# Editing a minibinder against a transcriptional repressor

The target is a transcriptional repressor, or possibly one domain of it: MKNRMTNQRIKILDYLRTTKKHPSAEMVFSEVKKQLPAITLATVYRNLNLLAEKGDILRLEVNGEYRFDADTKLHQHCVCKKCGKVIDLFENRIKIPLNKIKIKDFEPESASVKIFGICKKCKGGKNVKAA

The starting design is a 94-residue minibinder: MIEELFEELKRFLDENPEELEKIASEQGMTLEEIKEFVERAEEFYREHREEIKKEPSARGQLLRAAIDMAFEDPKNEAALVVIPKVLRLVARRQ

The two are predicted to dock like this:
Amino acid sequence: MKNRMTNQRIKILDYLRTTKKHPSAEMVFSEVKKQLPAITLATVYRNLNLLAEKGDILRLEVNGEYRFDADTKLHQHCVCKKCGKVIDLFENRIKIPLNKIKIKDFEPESASVKIFGICKKCKGGKNVKAA
Amino acid sequence: MIEELFEELKRFLDENPEELEKIASEQGMTLEEIKEFVERAEEFYREHREEIKKEPSARGQLLRAAIDMAFEDPKNEAALVVIPKVLRLVARRQ
């Protein structure tokens, strides 16, 4: 059982490191099941959450769904103020220099940026009546 | 508060059977089974409150309850598919 969880975690991490997507747990499960047919979705979720808690991957919450990325440096969100849509910013567009944050008795470990705006759909007037 | 979210989910399930039938059909389950998973998640939350409250948001706490209960009992695996779908429908109406 213990060795099986370690192998499962390794396969999950291998997929996350090779994919160019920010997959959901269901997408990870679909891919990893090809190699580990007995794996369950619950086991995939648990391993993803453990990896995120350790800082080996990043987890973000989008509309009640978790998305995951092996690149721990870049997770930023754009939120549409009009429709509430959350858009993942997958590139490191906003850099936060943690080493320049000097706070007594505090050691910065991570930071995230949330960006508020209006998505192109809402700005193009599809959800707007007479704006 | 996760307690308010559970009440909101239960209300949504009672008031929107047509939207739930779509989810139920896609997953090969009944409306009552979907309602049962929400009730099980609430019960699981009450039993594991301290661990689940480590998640910072009510939505994250609810998802954690669904994840953990499905991990403990394979009969709850479908909760990981249906609960996020219901949460998305509830969020859309607000």
């Amino acid at each position: 059982m213990k060795n099986r969880m370690t192998n499962q975690r390794i396969k999950i991490l291998d997929y996350l490191r090779t994919t160019k997507k920010h997959p959901s747990a269901e997408m990870v499960f679909s891919e990893v099941k090809k190699q580990l047919p007995a794996i369950t979705l619950a086991t995939v979720y648990r391993n993803l959450n453990l990896l995120a808690e350790k800082g080996d991957i990043l987890r973000l919450e989008v509309n009640g769904e978790y998305r995951f990325d092996a690149d721990t440096k870049l997770h930023q969100h754009c939120v549409c103020k009009k429709c509430g849509k959350v858009i993942d910013l997958f590139e490191n567009r906003i850099k936060i220099p943690l080493n320049k944050i000097k706070i007594k008795d505090f050691e910065p470990e991570s930071a995230s940026v949330k960006i508020f705006g209006i998505c192109k759909k809402c700005k193009g007037g599809k959800n707007v009546k007479a704006a | 508060m996760i307690e308010e979210l559970f009440e909101e989910l239960k209300r949504f399930l009672d008031e929107n059977p047509e939207e739930l039938e779509k989810i139920a059909s896609e997953q090969g389950m009944t409306l009552e089974e979907i309602k049962e998973f929400v009730e099980r998640a609430e019960e699981f939350y009450r039993e594991h409150r301290e661990e689940i409250k480590k998640e910072p948001s009510a939505r994250g706490q609810l998802l954690r309850a669904a994840i953990d209960m499905a991990f403990e009992d394979p009969k709850n695996e479908a909760a990981l598919v249906v609960i996020p779908k219901v949460l998305r429908l509830v969020a859309r109406r607000q």

All structures and binding outcomes here are computed predictions, not measurements.

## Ala70 to Gly and Leu80 to Phe

Problem: What happens when the binder takes Ala70 to Gly in helix 4 and Leu80 to Phe in helix 5?

Solution: The variant is a predicted loss, so the starting design remains the running best. Originally, Ala70 grazes target Ala42, while Leu80 rests against target Leu41, Ala42 and Tyr45. The edited binder cannot be placed reliably on the target. Glycine may loosen the helix, but this pairing cannot separate the two edits.

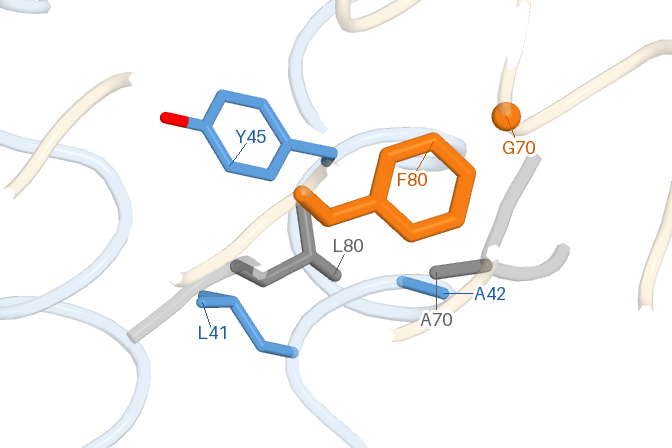
Leu80 to Phe and Ala70 to Gly, with old side chains gray, new ones orange, and target Leu41, Ala42 and Tyr45 blue. Throughout, dashed lines are the polar contacts of just the one model drawn; the description keeps to bonds found in a majority of the models.

## Glu55 to Arg

Problem: How does reversing a charge in a binder loop, Glu55 to Arg, affect the design?

Solution: It gives a predicted loss and is dropped. Glu55 forms a salt bridge with target Arg59, whereas the variant has no dependable bound arrangement. Putting one positive charge opposite another plausibly turns attraction into repulsion.

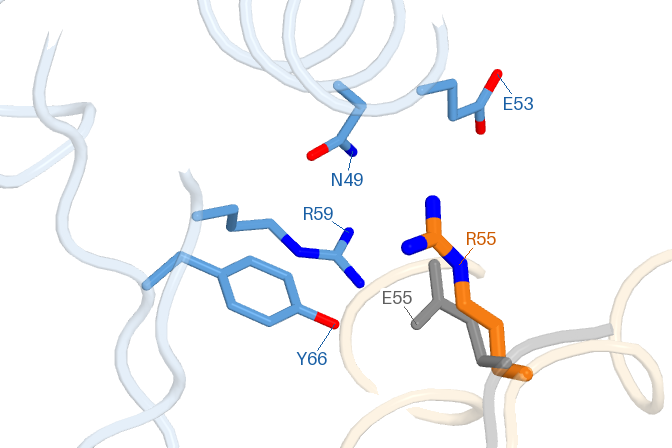
Glu55 to Arg, laid onto the earlier design's pose, with target Asn49, Glu53, Arg59 and Tyr66.

## Ala70 to Ile

Problem: What does a larger, branched side chain, Ala70 to Ile, do in binder helix 4?

Solution: The predicted loss is large, and alanine stays. Its light touch on target Ala42 gives way to an uncertain placement of the whole binder. There may be too little room here for isoleucine.

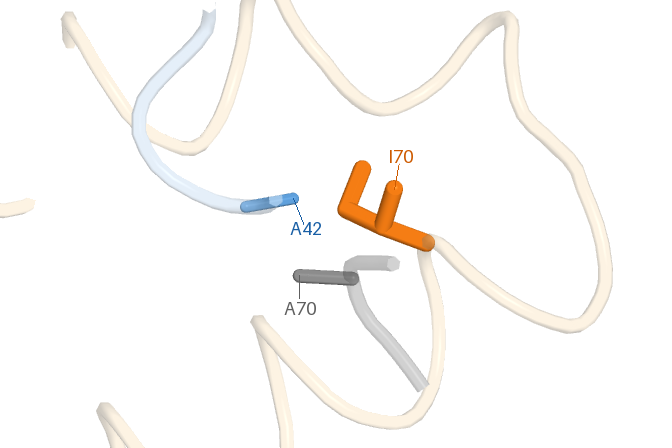
Ala70 to Ile beside target Ala42.

## Glu77 to Gln and Leu80 to Phe

Problem: How do Glu77 to Gln and Leu80 to Phe fare together in binder helix 5?

Solution: They bring a large predicted loss, and neither is kept. Glu77 hydrogen-bonds to the backbone of target Leu41 and Ala42, residues that Leu80 also covers. Afterward, no clear binding mode emerges. A carboxylate generally accepts backbone hydrogen bonds more strongly than a neutral amide, which could matter, though the glutamine is not tested alone.

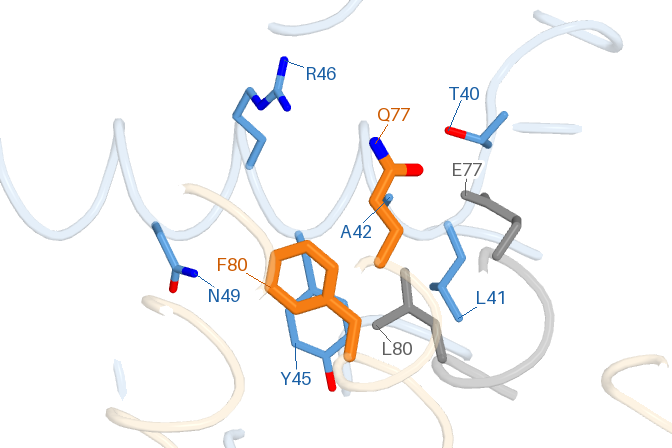
Leu80 to Phe and Glu77 to Gln, with target Thr40, Leu41, Ala42 and Tyr45.

## Val81 to Arg

Problem: What follows when Val81 to Arg puts a long, charged side chain on binder helix 5?

Solution: A large predicted gain makes this the running best. Val81 only skims target Glu26 and Leu41. Arg81 lies near the similarly charged target Lys33, which does not explain the gain. Binder Glu77 now also meets target Thr40, so the neighboring patch may sit more snugly.

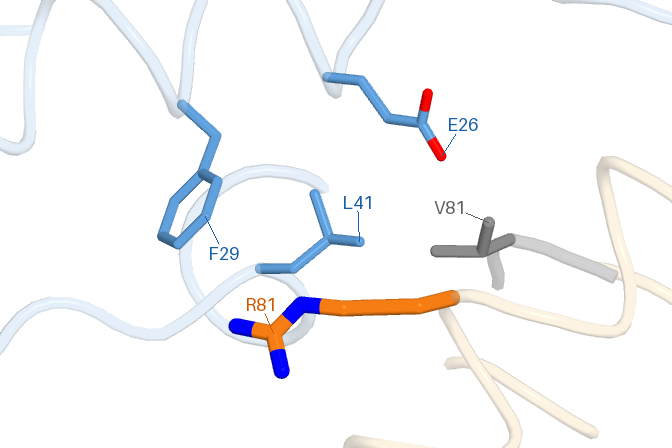
Val81 to Arg with target Glu26, Phe29 and Leu41.

## Ala70 to Glu and Ala91 to Gly

Problem: With Arg81 carried forward, what comes of Ala70 to Glu in binder helix 4 plus Ala91 to Gly in helix 5?

Solution: The result is a predicted loss, so both alanines remain. Glu70 touches target Ala42 as lightly as alanine does, and Gly91 gives up a faint contact with target Asn63. Binder Arg64 gains a salt bridge to target Glu53, but binder Leu80 leaves target Tyr45. Either edit could be responsible.

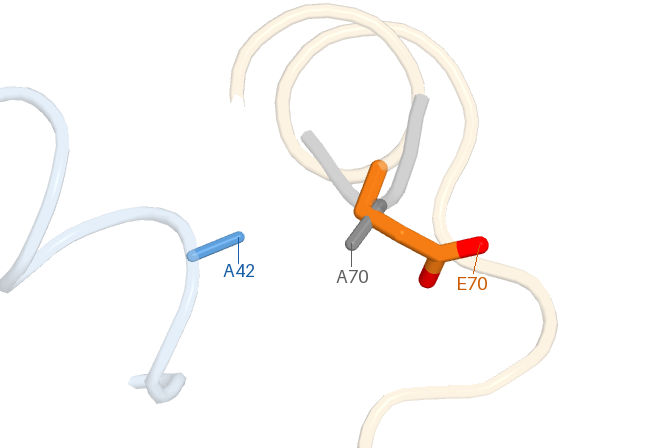
Ala70 to Glu beside target Ala42.

## Ala70 to Leu

Problem: How does the binder respond to Ala70 to Leu, which branches farther from the backbone than isoleucine?

Solution: It suffers a large predicted loss, and the edit is discarded. Alanine brushes target Ala42, but with leucine the complex is poorly defined. Every replacement tried here accompanies a loss, suggesting that the site suits a small, helix-favoring residue.

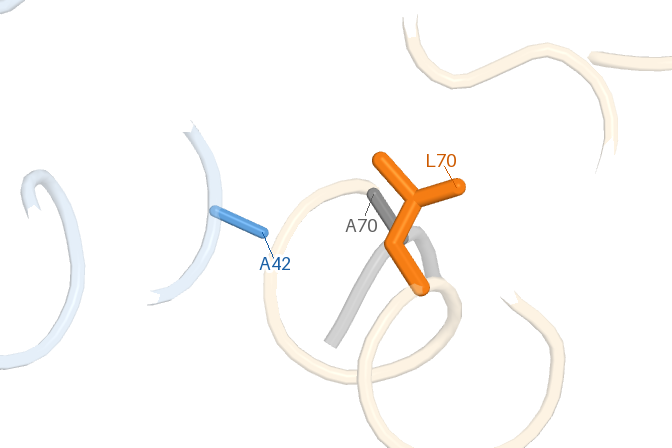
Ala70 to Leu beside target Ala42.

## Arg88 to His

Problem: What is the effect of Arg88 to His in binder helix 5?

Solution: Predicted binding is about level, and the running best keeps arginine. Arg88 lies against target Glu65 and forms a salt bridge with it. His88 instead contacts target Asn63 and hydrogen-bonds to its backbone. One polar interaction appears to compensate for the other.

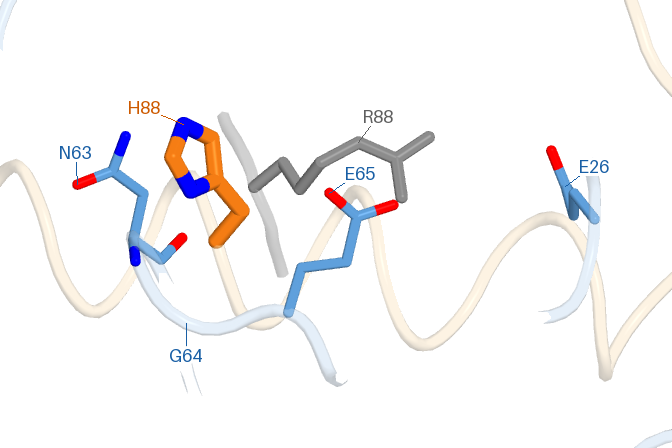
Arg88 to His with target Glu26, Asn63, Gly64 and Glu65.

## Gly60 to Phe

Problem: What happens when Gly60 to Phe adds an aromatic ring to binder helix 4?

Solution: The prediction is essentially unchanged, so glycine stays. Gly60 scarcely reaches target Tyr66, while Phe60 spreads over target Glu61, Gly64, Glu65 and Tyr66. Added contact alone is evidently no guarantee of a gain.

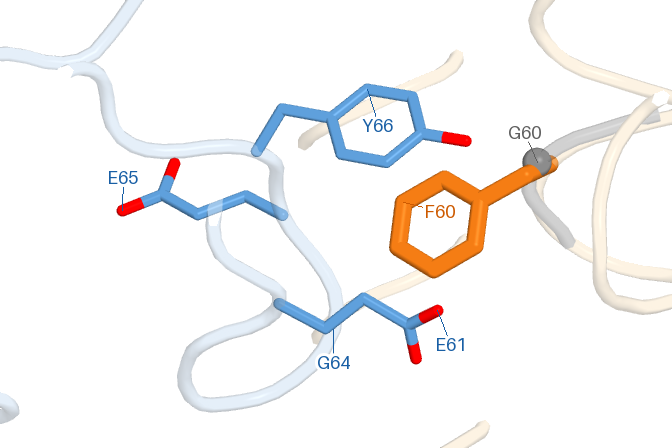
Gly60 to Phe with target Glu61, Gly64, Glu65 and Tyr66.

## Glu55 to Ile

Problem: How does a nonpolar edit, Glu55 to Ile, fare in the binder loop?

Solution: It produces a large predicted loss and is set aside. In the running best, Glu55 pairs with target Arg59 and hydrogen-bonds to target Tyr66. Isoleucine's side chain can do neither and finds no lasting partner. Elsewhere, binder Arg88 reaches target Gly64, while binder Glu77 slips off target Thr40.

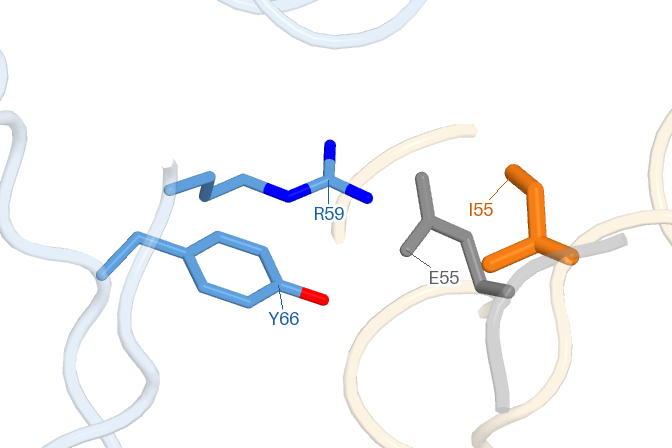
Glu55 to Ile with target Arg59 and Tyr66.

## Phe44 to Tyr and Phe71 to Leu

Problem: What results from Phe44 to Tyr in binder helix 3 together with Phe71 to Leu in helix 4?

Solution: The pair gives a predicted gain, and both edits join the running best. Position 44 has no consistent target contact before or after. Phe71 covers target Met5, Ala42, Thr43 and Arg46; the smaller leucine keeps only Ala42 and Arg46. Binder Ile67 and Asp68 lose their contacts with target Arg46, while binder Arg88 gains a salt bridge to target Glu26. The binder may settle differently, but neither edit can be credited alone.

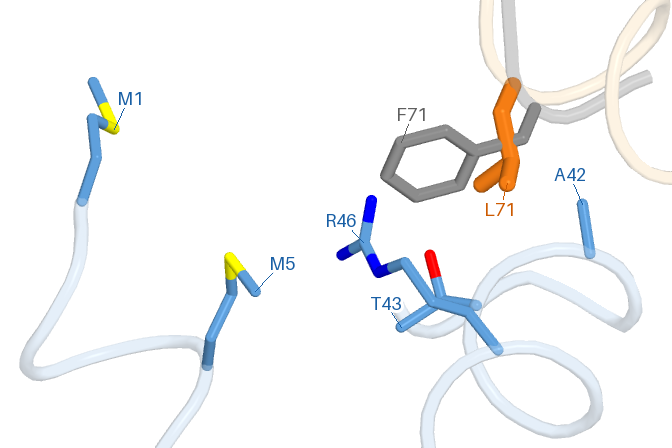
Phe71 to Leu with target Met1, Met5, Ala42, Thr43 and Arg46.

## Glu55 to Ile with Tyr44 and Leu71 in place

Problem: What does the loop edit Glu55 to Ile do in this updated binder?

Solution: A large predicted loss follows again, so glutamate remains. The salt bridge to target Arg59 disappears, and Ile55 holds no contact. Binder Ser57 gains a hydrogen bond to target Tyr66, but binder Glu77, Arg81 and Arg88 lose contacts with target Thr40, Leu41 and Glu26, respectively. The disturbance seems to spread well beyond the loop.

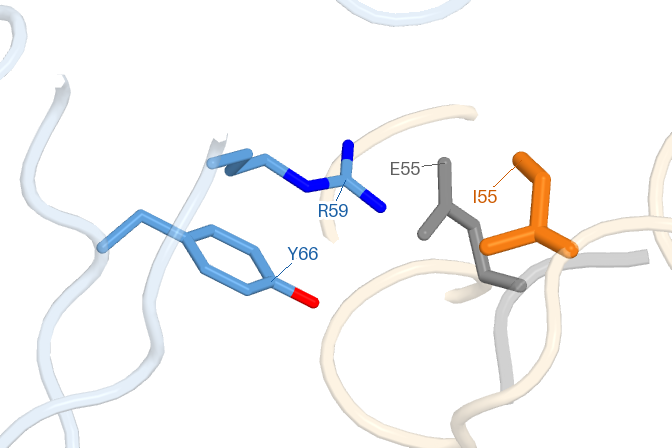
Glu55 to Ile beside target Arg59 and Tyr66.

## Arg59 to Leu

Problem: How does Arg59 to Leu, in the binder's helix 4, change the prediction?

Solution: It yields a predicted gain and becomes the running best. The arginine only grazes target Glu61 and Gly64, whereas leucine nestles against both and against target Glu65. Binder Pro84 and Ala91 also engage target Tyr45 and Asn63, respectively, though binder Leu63 leaves that tyrosine. Even glutamates have nonpolar stems, so fit may matter more here than opposite charge.

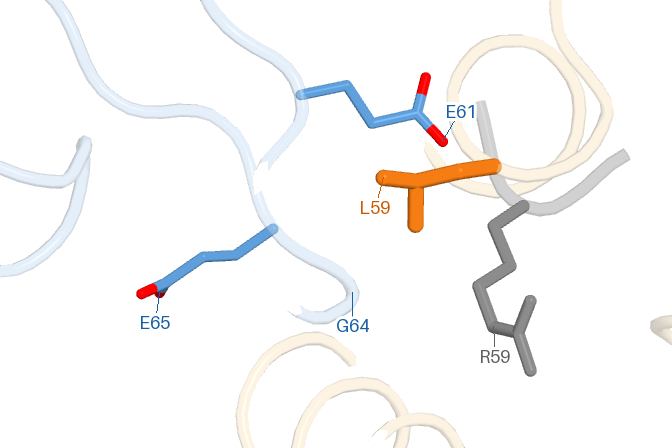
Binder Arg59 to Leu with target Glu61, Gly64 and Glu65.

## Leu80 to Phe

Problem: What does Leu80 to Phe do by itself in binder helix 5?

Solution: Predicted binding holds steady, and leucine is retained. Both side chains lie against target Leu41, Ala42 and Tyr45, and the variant adds a backbone hydrogen bond from binder Gly60 to target Tyr66. This tolerance hints that the accompanying edits drove the earlier losses involving Phe80, although the binder has since changed.

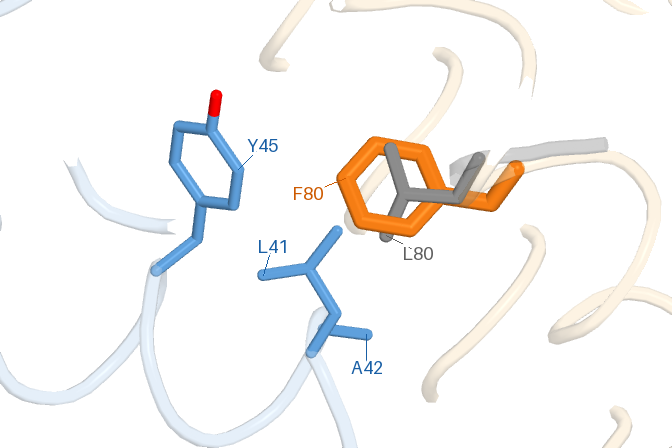
Leu80 to Phe with target Leu41, Ala42 and Tyr45.

## Leu59 to Gly and Pro84 to Ile

Problem: How does the binder fare with Leu59 to Gly in helix 4 and Pro84 to Ile in helix 5?

Solution: The variant shows a predicted loss, and neither edit is kept. Gly59 forfeits leucine's contacts with target Glu61, Gly64 and Glu65, while Ile84 keeps proline's contact with target Tyr45 and adds target Leu41. Among other shifts, binder Leu63 replaces Leu80 against target Tyr45, and binder Lys85 loses its salt bridge to target Glu26. Removing Leu59 is a plausible cause, but it is not isolated.

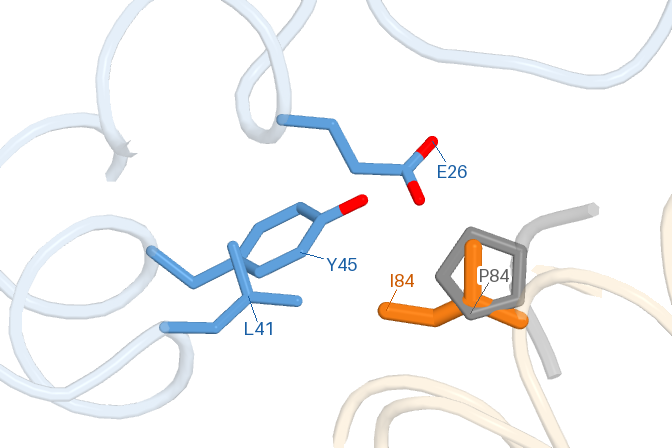
Pro84 to Ile with target Glu26, Leu41 and Tyr45.

## Glu55 to Gly and Leu80 to Phe

Problem: What comes of combining Glu55 to Gly in the binder loop with Leu80 to Phe in helix 5?

Solution: There is no appreciable predicted change, and the running best stands. Phe80 preserves leucine's contacts, but Gly55 loses the salt bridge to target Arg59, and binder Ala91 leaves target Asn63. The bridge is therefore dispensable in this variant. Perhaps the loop accommodates glycine more easily than isoleucine or arginine, or binder Leu59 or Phe80 compensates; the contacts do not settle it.

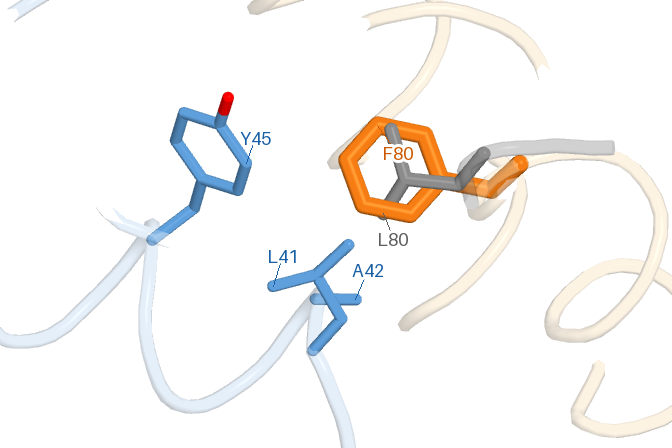
Leu80 to Phe beside target Leu41, Ala42 and Tyr45.

## The overall best and what the target favors

The best design carries Phe44 to Tyr, Arg59 to Leu, Phe71 to Leu and Val81 to Arg. It shows a large predicted gain over the start and a confidently modelled interface.

Final sequence: MIEELFEELKRFLDENPEELEKIASEQGMTLEEIKEFVERAEEYYREHREEIKKEPSALGQLLRAAIDMALEDPKNEAALRVIPKVLRLVARRQ

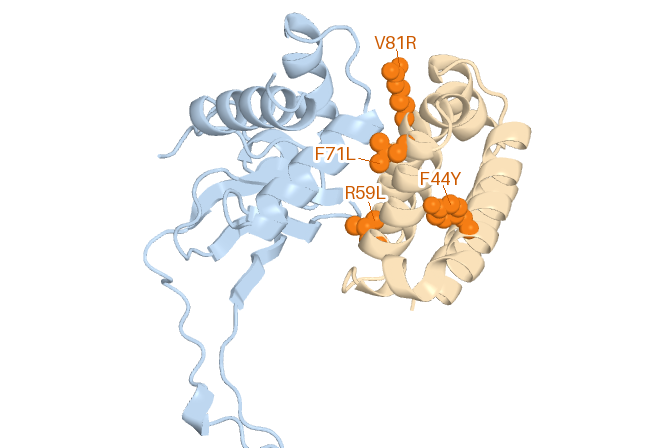
The whole final complex, with the target pale blue, the binder pale orange and side chains that differ from the start as orange spheres.

The predictions favor a nonpolar center: binder Leu63 on target Tyr66, Ile67 and Pro84 on target Tyr45, and leucine or phenylalanine at position 80 over target Leu41, Ala42 and Tyr45. They also favor binder Leu59 against target Glu61, Gly64 and Glu65, and binder Leu71, tested only with Tyr44, against target Ala42 and Arg46. Arginine is preferred to valine at binder position 81, where its long side chain ends up against target Phe29 and Leu41.

Around that center, the favored design keeps binder Glu77 bonded to the backbone of target Leu41 and Ala42, Lys85 and Arg88 paired with target Glu26, Arg88 also with target Glu65, and Glu55 with target Arg59. Histidine at binder position 88 and glycine at 55 are tolerated where tried. The predictions argue against replacing binder Ala70, placing isoleucine or arginine at 55, and combining Gln77 with Phe80 or Gly59 with Ile84.